Mutating a minibinder against a Lysinibacillus helix-loop-helix protein

The target was a basic helix-loop-helix domain-containing protein from Lysinibacillus, or possibly one domain of it: MGQLKLSDIQKQVAELDNKKKFYLDKENDHFIYYYPKFAEDKINEIFEELISTGEYCKENKLDKLSTYDKAMEYLQFLIIKHFTSLKDELENETFDTHYKTMKALEKKGLHRVFLDHMFDSAEVIKVLERKNGVEKLGELVMIELEKDERNKNRQLHVLGK

The starting binder was a minibinder of 90 residues: MSEEEKDIEKLKKILDKIIEKIKPKTWREINLAALLKFAKKFFFPEKYAKKFLEKGLITKEDYEELLELSRKHGDKLPEEFKEALDKLLS

Modelled complex:
Amino acid sequence: MGQLKLSDIQKQVAELDNKKKFYLDKENDHFIYYYPKFAEDKINEIFEELISTGEYCKENKLDKLSTYDKAMEYLQFLIIKHFTSLKDELENETFDTHYKTMKALEKKGLHRVFLDHMFDSAEVIKVLERKNGVEKLGELVMIELEKDERNKNRQLHVLGK
Amino acid sequence: MSEEEKDIEKLKKILDKIIEKIKPKTWREINLAALLKFAKKFFFPEKYAKKFLEKGLITKEDYEELLELSRKHGDKLPEEFKEALDKLLS
């Protein structure tokens, strides 16, 4: 592909709006719509929602998203929400409904099916490689870890500077 | 640069090589790579050096250096990272 042209941009944007069916049970016509290509603005929305949800949990003293595992579990769910037809169903729902939906997907093993088989791993990797995405995830978790590290480093400087 | 700071830079170099070798395709592998990016400012307990070697993620030379760093500095990895790492390397 040579010099970038307006038509190239328009085609690439149109591809980002393309949805495909993923069949859970083809005989019973049981499927979900998903985006095969992950648009950058939707990736931005995922991290904005992750951060605001983590802040909501801290403000309400909910023990959710407070650890690396819990934050990654919810990030995994937000990828599924934003890149499938679940977004429309969850758009105006509460955090409680979101969390229950996440847990239901996990009970059925659908989170693995979607993340490991339905989605292109290159697109999922783009979420984790998004500029400042890992740092934003760290703001939820690493502020507490950095406080703990400073306390432990006090003990360590007995052995050096 | 202190000896500890020099040793952290050695650890970071080894972990960067591990991250590069993961070549992730599944969420489990993607999550592992992300976790190691967060964790590379902490010295690891000894057990993880062997796990990385068993999974083909480091060379024997880097395994021995990582093991030496673990023995010298001890376990500085926060418990939450150990719980996640145990699951992801199982």

The site was mostly helical and largely hydrophobic. In the starting model, W27, I30, N31, A34, L35 and F38 of binder helix 2 lay across a target surface that included Y68, M72, V124, L128 and V134. Binder helix 5 brought E80, F81, A84 and K87 up to target T67, Y68 and D69. All structures and binding effects here were computed rather than measured, and they may be mistaken.

Each mutant was made from the best binder so far, called the baseline, and compared with it.

The first mutant combined T26R and F42S and was predicted to be severely damaging. Both positions lay in binder loops, where T26 had rested against target D116 and F42 had made no consistent contact. The mutant could not be placed reliably on the target, so its contacts were unknown, and neither mutation could be singled out.

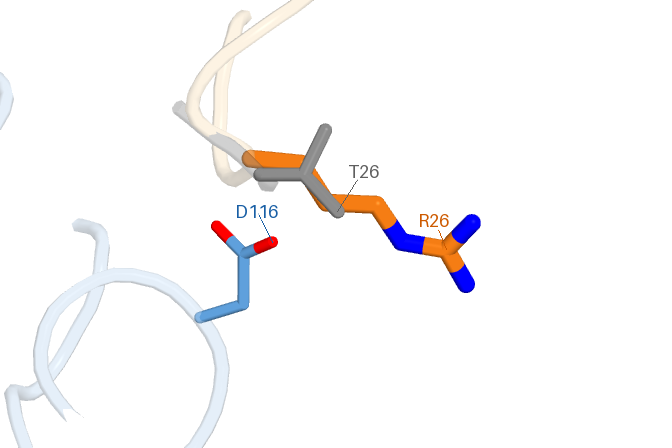
T26R beside target D116, overlaid on the baseline pose, with the old side chain gray, the new one orange and the target blue. Only one of the repeated predictions is pictured each time, with dashes for its possible hydrogen bonds; the text counts only contacts that most of the models share.

L35G, in helix 2, was predicted to destabilize the complex greatly. The leucine had packed against target Y68 while its backbone formed a hydrogen bond to the same residue. With glycine, no dependable binding arrangement emerged. Glycine has no side chain to bury and tends to loosen a helix, and either effect could have contributed.

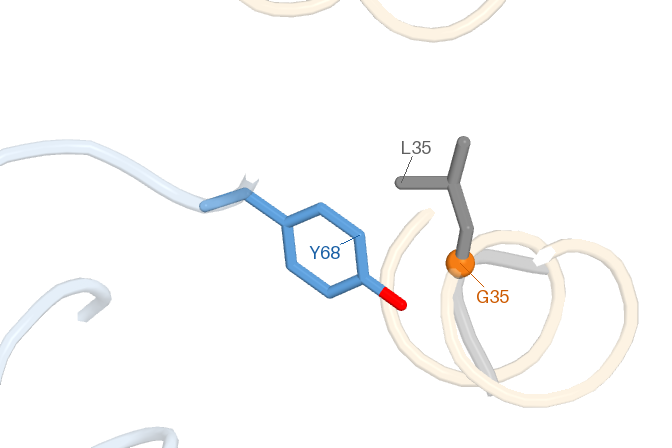
L35G beside target Y68, overlaid on the baseline pose.

A33I was predicted to be advantageous and became the new baseline. The alanine in helix 2 had had no regular partner, whereas isoleucine reached target I125. The binder also shifted: its P24 gained a backbone hydrogen bond to target S121, and its W27 moved off target L128. The benefit may have come from the added hydrophobic contact or from the shift as a whole.

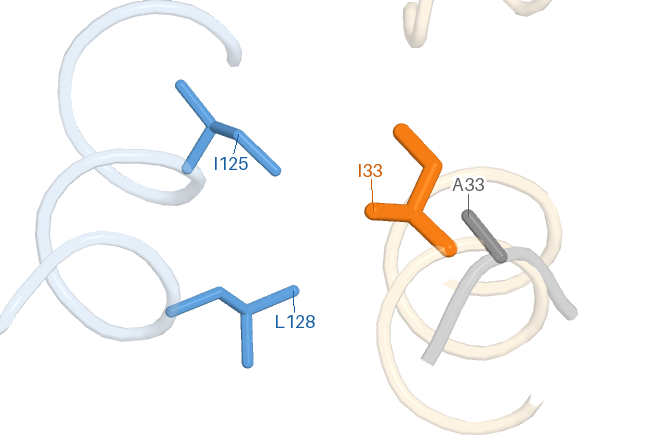
A33I with target I125 and L128.

Next came F38H, which was predicted to be very harmful. From helix 2, the phenylalanine had covered target Y68, V134, L137 and G138, but the histidine mutant had no well-defined position on the target. Histidine retains a flat ring but is much more polar, which probably suited this greasy patch poorly.

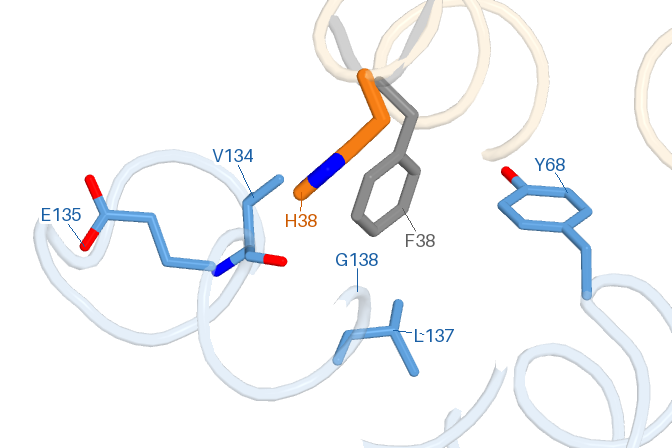
F38H among target Y68, V134, L137 and G138, overlaid on the baseline pose.

E80Q, in helix 5, was predicted to stabilize the complex and was carried forward. Like the glutamate, glutamine lay against target T67, but it also touched target L145 and formed a hydrogen bond to the backbone of target Y68. That bond plausibly helped to seat helix 5. Meanwhile binder I33 lost its contact with target I125.

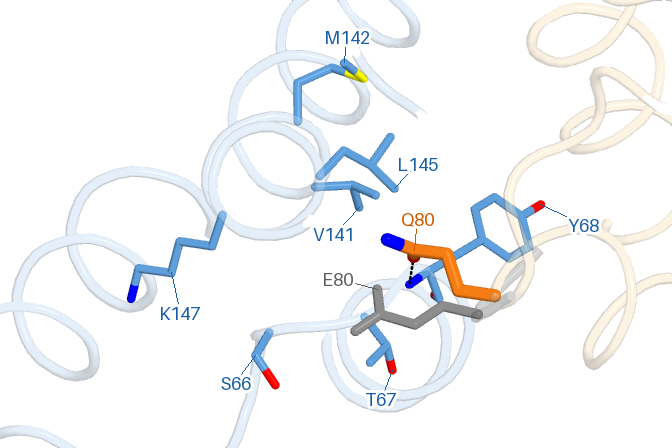
E80Q with nearby target residues, including T67, Y68 and L145.

Together, K25A and F81L were predicted to be harmless but no improvement, and the baseline stayed. In a binder loop, K25 had only grazed target D116 and S121, and alanine still brushed the latter. In helix 5, F81 had touched target Y68 and V141, while leucine kept only the tyrosine. Binder F38 traded target V134 for V141, so the packing appeared to have been redistributed.

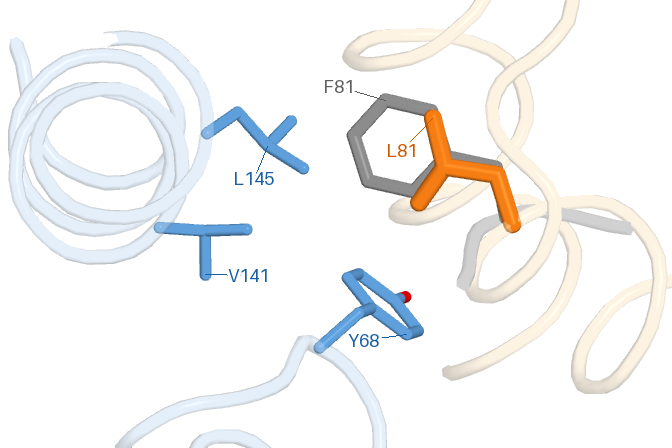
F81L with target Y68, V141 and L145.

The pairing of P24N with F38Q was predicted to be highly damaging. The binder's loop proline had made a backbone hydrogen bond to target S121, and its phenylalanine had sat on target V134 and G138. No trustworthy complex was obtained. A polar residue on the hydrophobic patch was a likely cause, as with F38H, although losing the rigid proline may also have mattered.

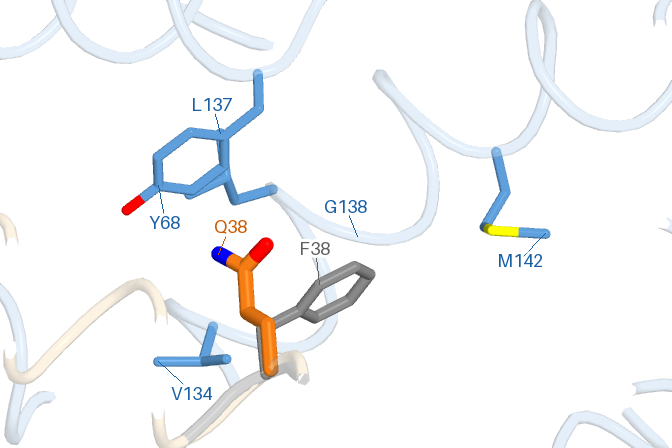
F38Q near target Y68, V134, L137 and G138, overlaid on the baseline pose.

E79S was predicted to be tolerated, with no real gain, and was not kept. Neither glutamate nor serine made lasting contact with the target from this helix 5 position, which probably explained why removing the charge mattered so little.

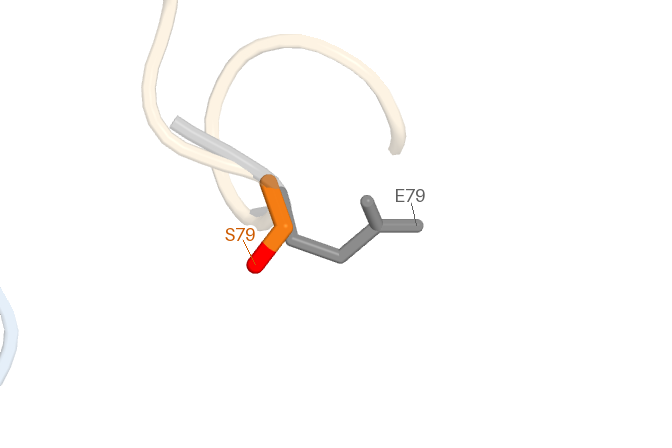
E79S, with no target residue close enough to be drawn.

In helix 2, K41L was predicted to be neutral, leaving the baseline in place. The lysine had not engaged the target consistently, and neither did leucine. A hydrophobic side chain generally helps only if it finds a surface to bury itself against.

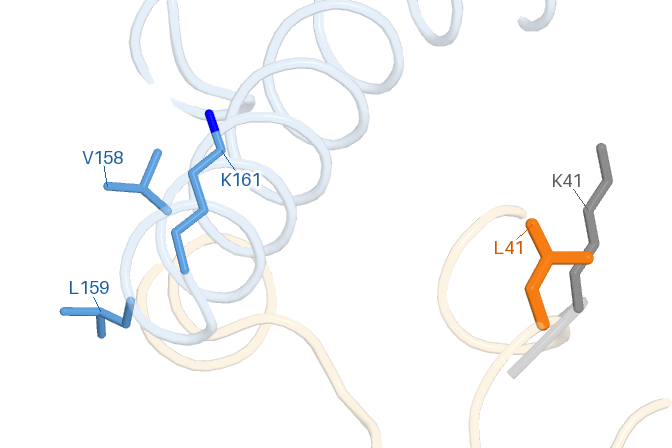
K41L with target V158, L159 and K161.

A mutant carrying F38I and F81L was predicted to be helpful, and both mutations entered the baseline. Binder F38 had been touching target V134 and G138, and isoleucine held these while adding target Y68 and L137. At binder position 81, leucine stayed on target Y68 and exchanged target V141 for M142. Binder K37 also came to rest on target V134. The smaller aliphatic side chains may have fitted the patch better than the rings while keeping it nonpolar. F81L had been neutral alongside K25A, but neither mutation was tried alone, so the credit belonged to the pair.

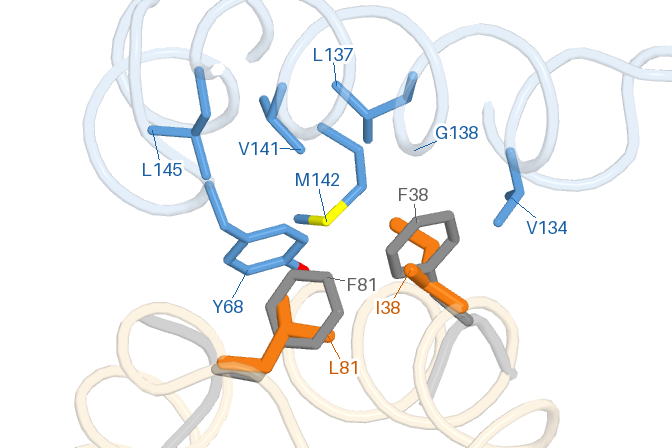
F38I and F81L with target residues including Y68, V134, L137, G138 and M142.

K37Y was predicted to destabilize the complex and was dropped. Tyrosine touched target V134 from helix 2, as lysine had, but binder I38 lost its own contact with that valine, while binder L81 gained one with target L145. The bulky ring may have competed with its neighbor for the same surface.

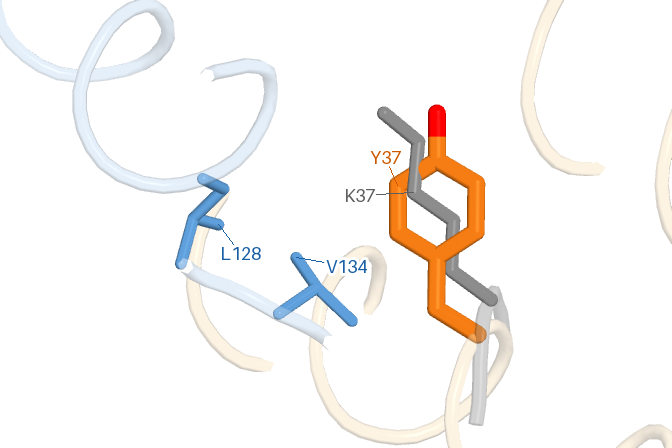
K37Y with target L128 and V134.

The adjacent mutations A34V and L35W were predicted to do great harm. In helix 2, A34 had sat against target L128, and L35 had supplied packing and a backbone hydrogen bond to target Y68. The mutant's placement was uncertain. Both mutations added bulk in the middle of the interface, so crowding was a reasonable explanation, though it could not be assigned to either one.

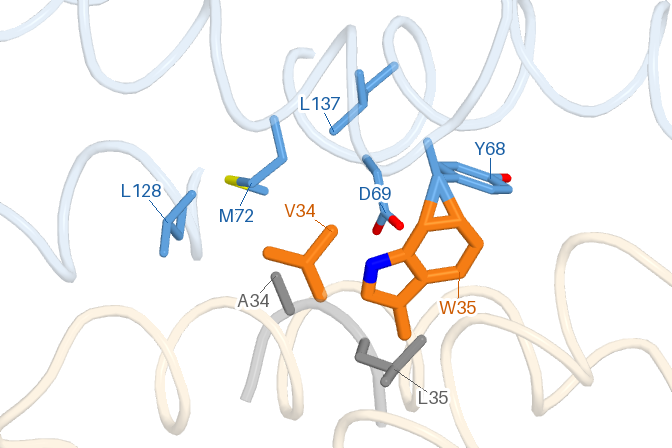
A34V and L35W with target residues including Y68, M72 and L128.

For A84L, the prediction was a strongly destabilized complex. Leucine touched target Y68 from helix 5, just as alanine had, but binder Q80 no longer packed against target T67, and binder L81 came off target Y68. The larger side chain seemed to act as a wedge, keeping its own contact at the expense of others along the helix.

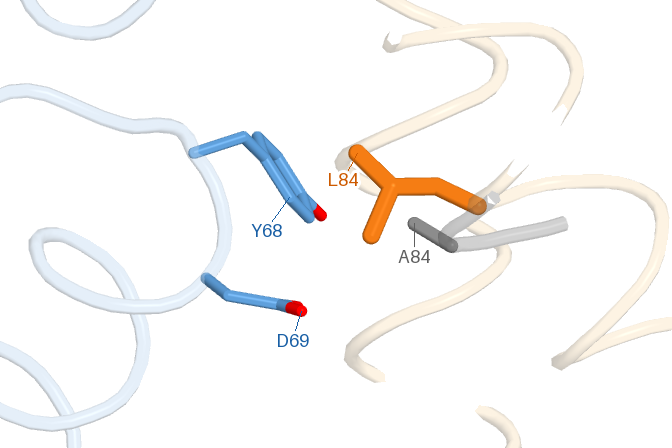
A84L with target Y68 and D69.

K41A was predicted to be harmless, though it offered no gain and was set aside. Like the lysine, alanine had no steady partner on the target. Charged, hydrophobic and small side chains had now fared alike here, suggesting that this helix 2 position contributed little to the interface.

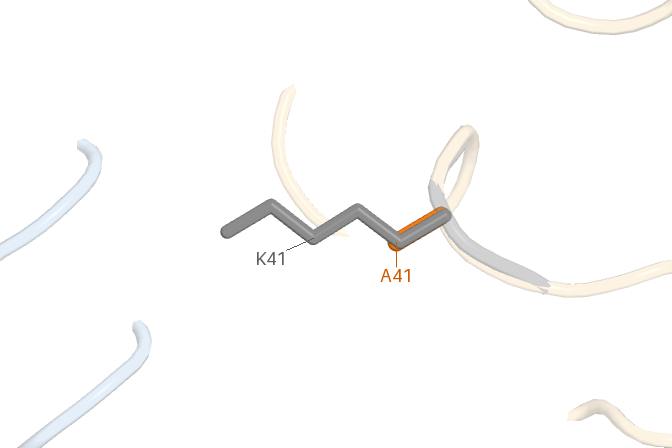
K41A, with the baseline binder overlaid on the mutant's pose and no target residue near enough to be drawn.

Back in helix 5, Q80Y was predicted to be very damaging. Glutamine had fitted against target T67 and bonded to the backbone of target Y68, whereas the tyrosine mutant yielded no convincing bound structure. A large, rigid ring probably could not sit so close to the target's backbone and preserve that bond.

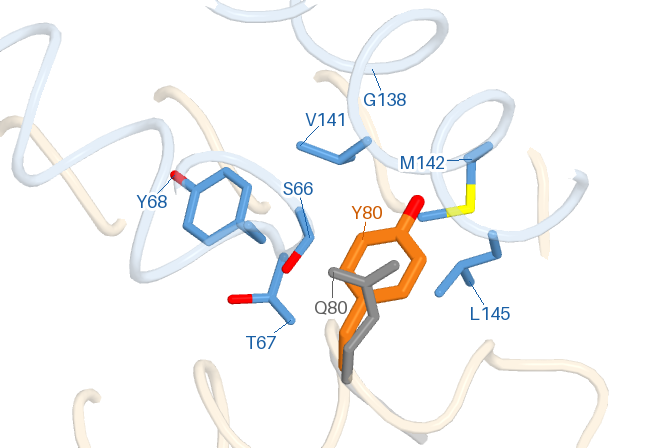
Q80Y near target T67, Y68 and L145, overlaid on the baseline pose.

I33S was predicted to be tolerated, without benefit, so the baseline kept isoleucine. That helix 2 residue was by now touching target I125 again. Serine gave up the contact, and binder P24 lost its bond to target S121. In exchange, binder W27 and N31 packed against target L128 and Y68, respectively, and binder Q80 bonded to the backbone of target V141. These gains may have offset the losses, and a large side chain at position 33 appeared dispensable in this setting.

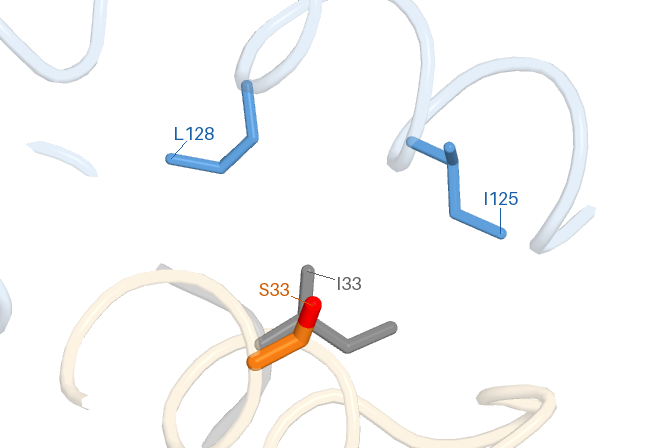
I33S with target I125 and L128.

N31S was predicted to destabilize the complex severely. From helix 2, asparagine had formed hydrogen bonds to target Y68 through both its backbone and its side chain, and had leaned on target M72. Serine retained only the backbone bond. Although also polar, it was presumably too short to replace the amide's interactions.

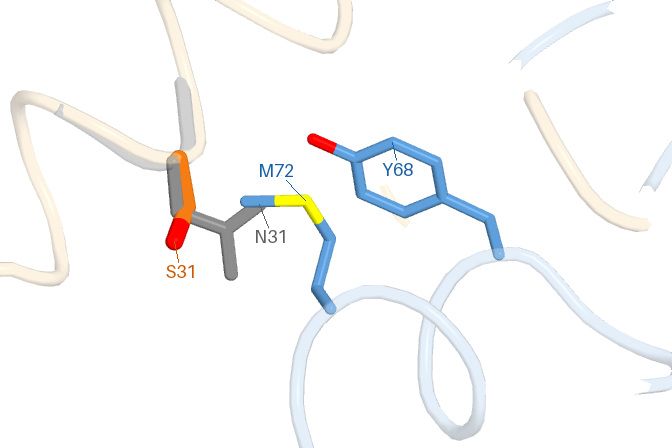
N31S with target Y68 and M72.

Q80D was predicted to be neutral, and glutamine was retained. Aspartate preserved the contact with target T67 and the hydrogen bond to the backbone of target Y68, and added packing against target Y68 and L145. Since an acidic residue matched glutamine here, the earlier gain from E80Q probably reflected fit and hydrogen bonding more than removal of a charge.

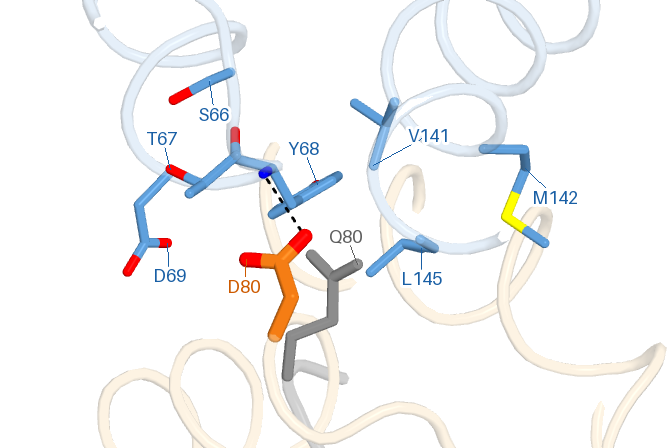
Q80D with nearby target residues, including T67, Y68 and L145.

The best design carried A33I, F38I, E80Q and F81L, and was predicted to form a far more stable complex than the starting binder, with a confidently modelled interface. Its sequence was: MSEEEKDIEKLKKILDKIIEKIKPKTWREINLIALLKIAKKFFFPEKYAKKFLEKGLITKEDYEELLELSRKHGDKLPEQLKEALDKLLS

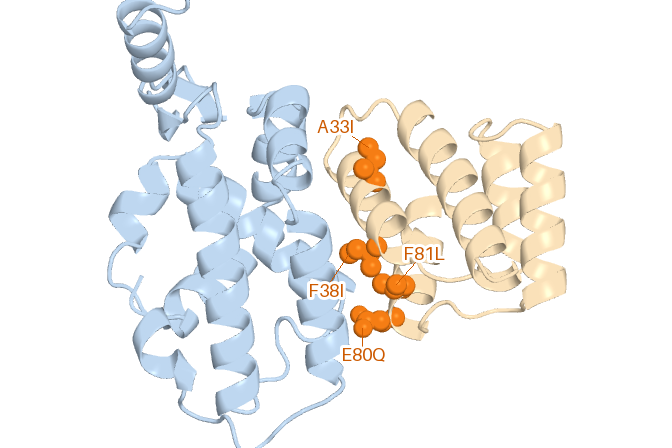
The whole final complex, with the target pale blue, the binder pale orange and the side chains that differ from the start as orange spheres.

Overall, the predictions favored a binder that fitted closely around target Y68 from helices 2 and 5. In helix 2, this meant asparagine at position 31 for hydrogen bonding, leucine at 35 for packing, and a hydrophobic residue at 38 for the patch around target V134, L137 and G138, with I38 and L81 the best pairing tried. In helix 5, they favored a small alanine at 84 and a modest polar side chain at 80, glutamine or aspartate, with a hydrogen bond to the target's backbone. Binder W27 and I30 supplied broad hydrophobic packing, and binder K87 formed a salt bridge with target D69, but none of these was tested by mutation.

Binder positions 41 and 79 looked permissive, as did 33 in the final background. The predictions argued against polar residues at 38, glycine at 35, serine at 31, and bulky replacements at 37, 80 or 84. They also disfavored enlarging 34 and 35 together, and combining T26R with F42S.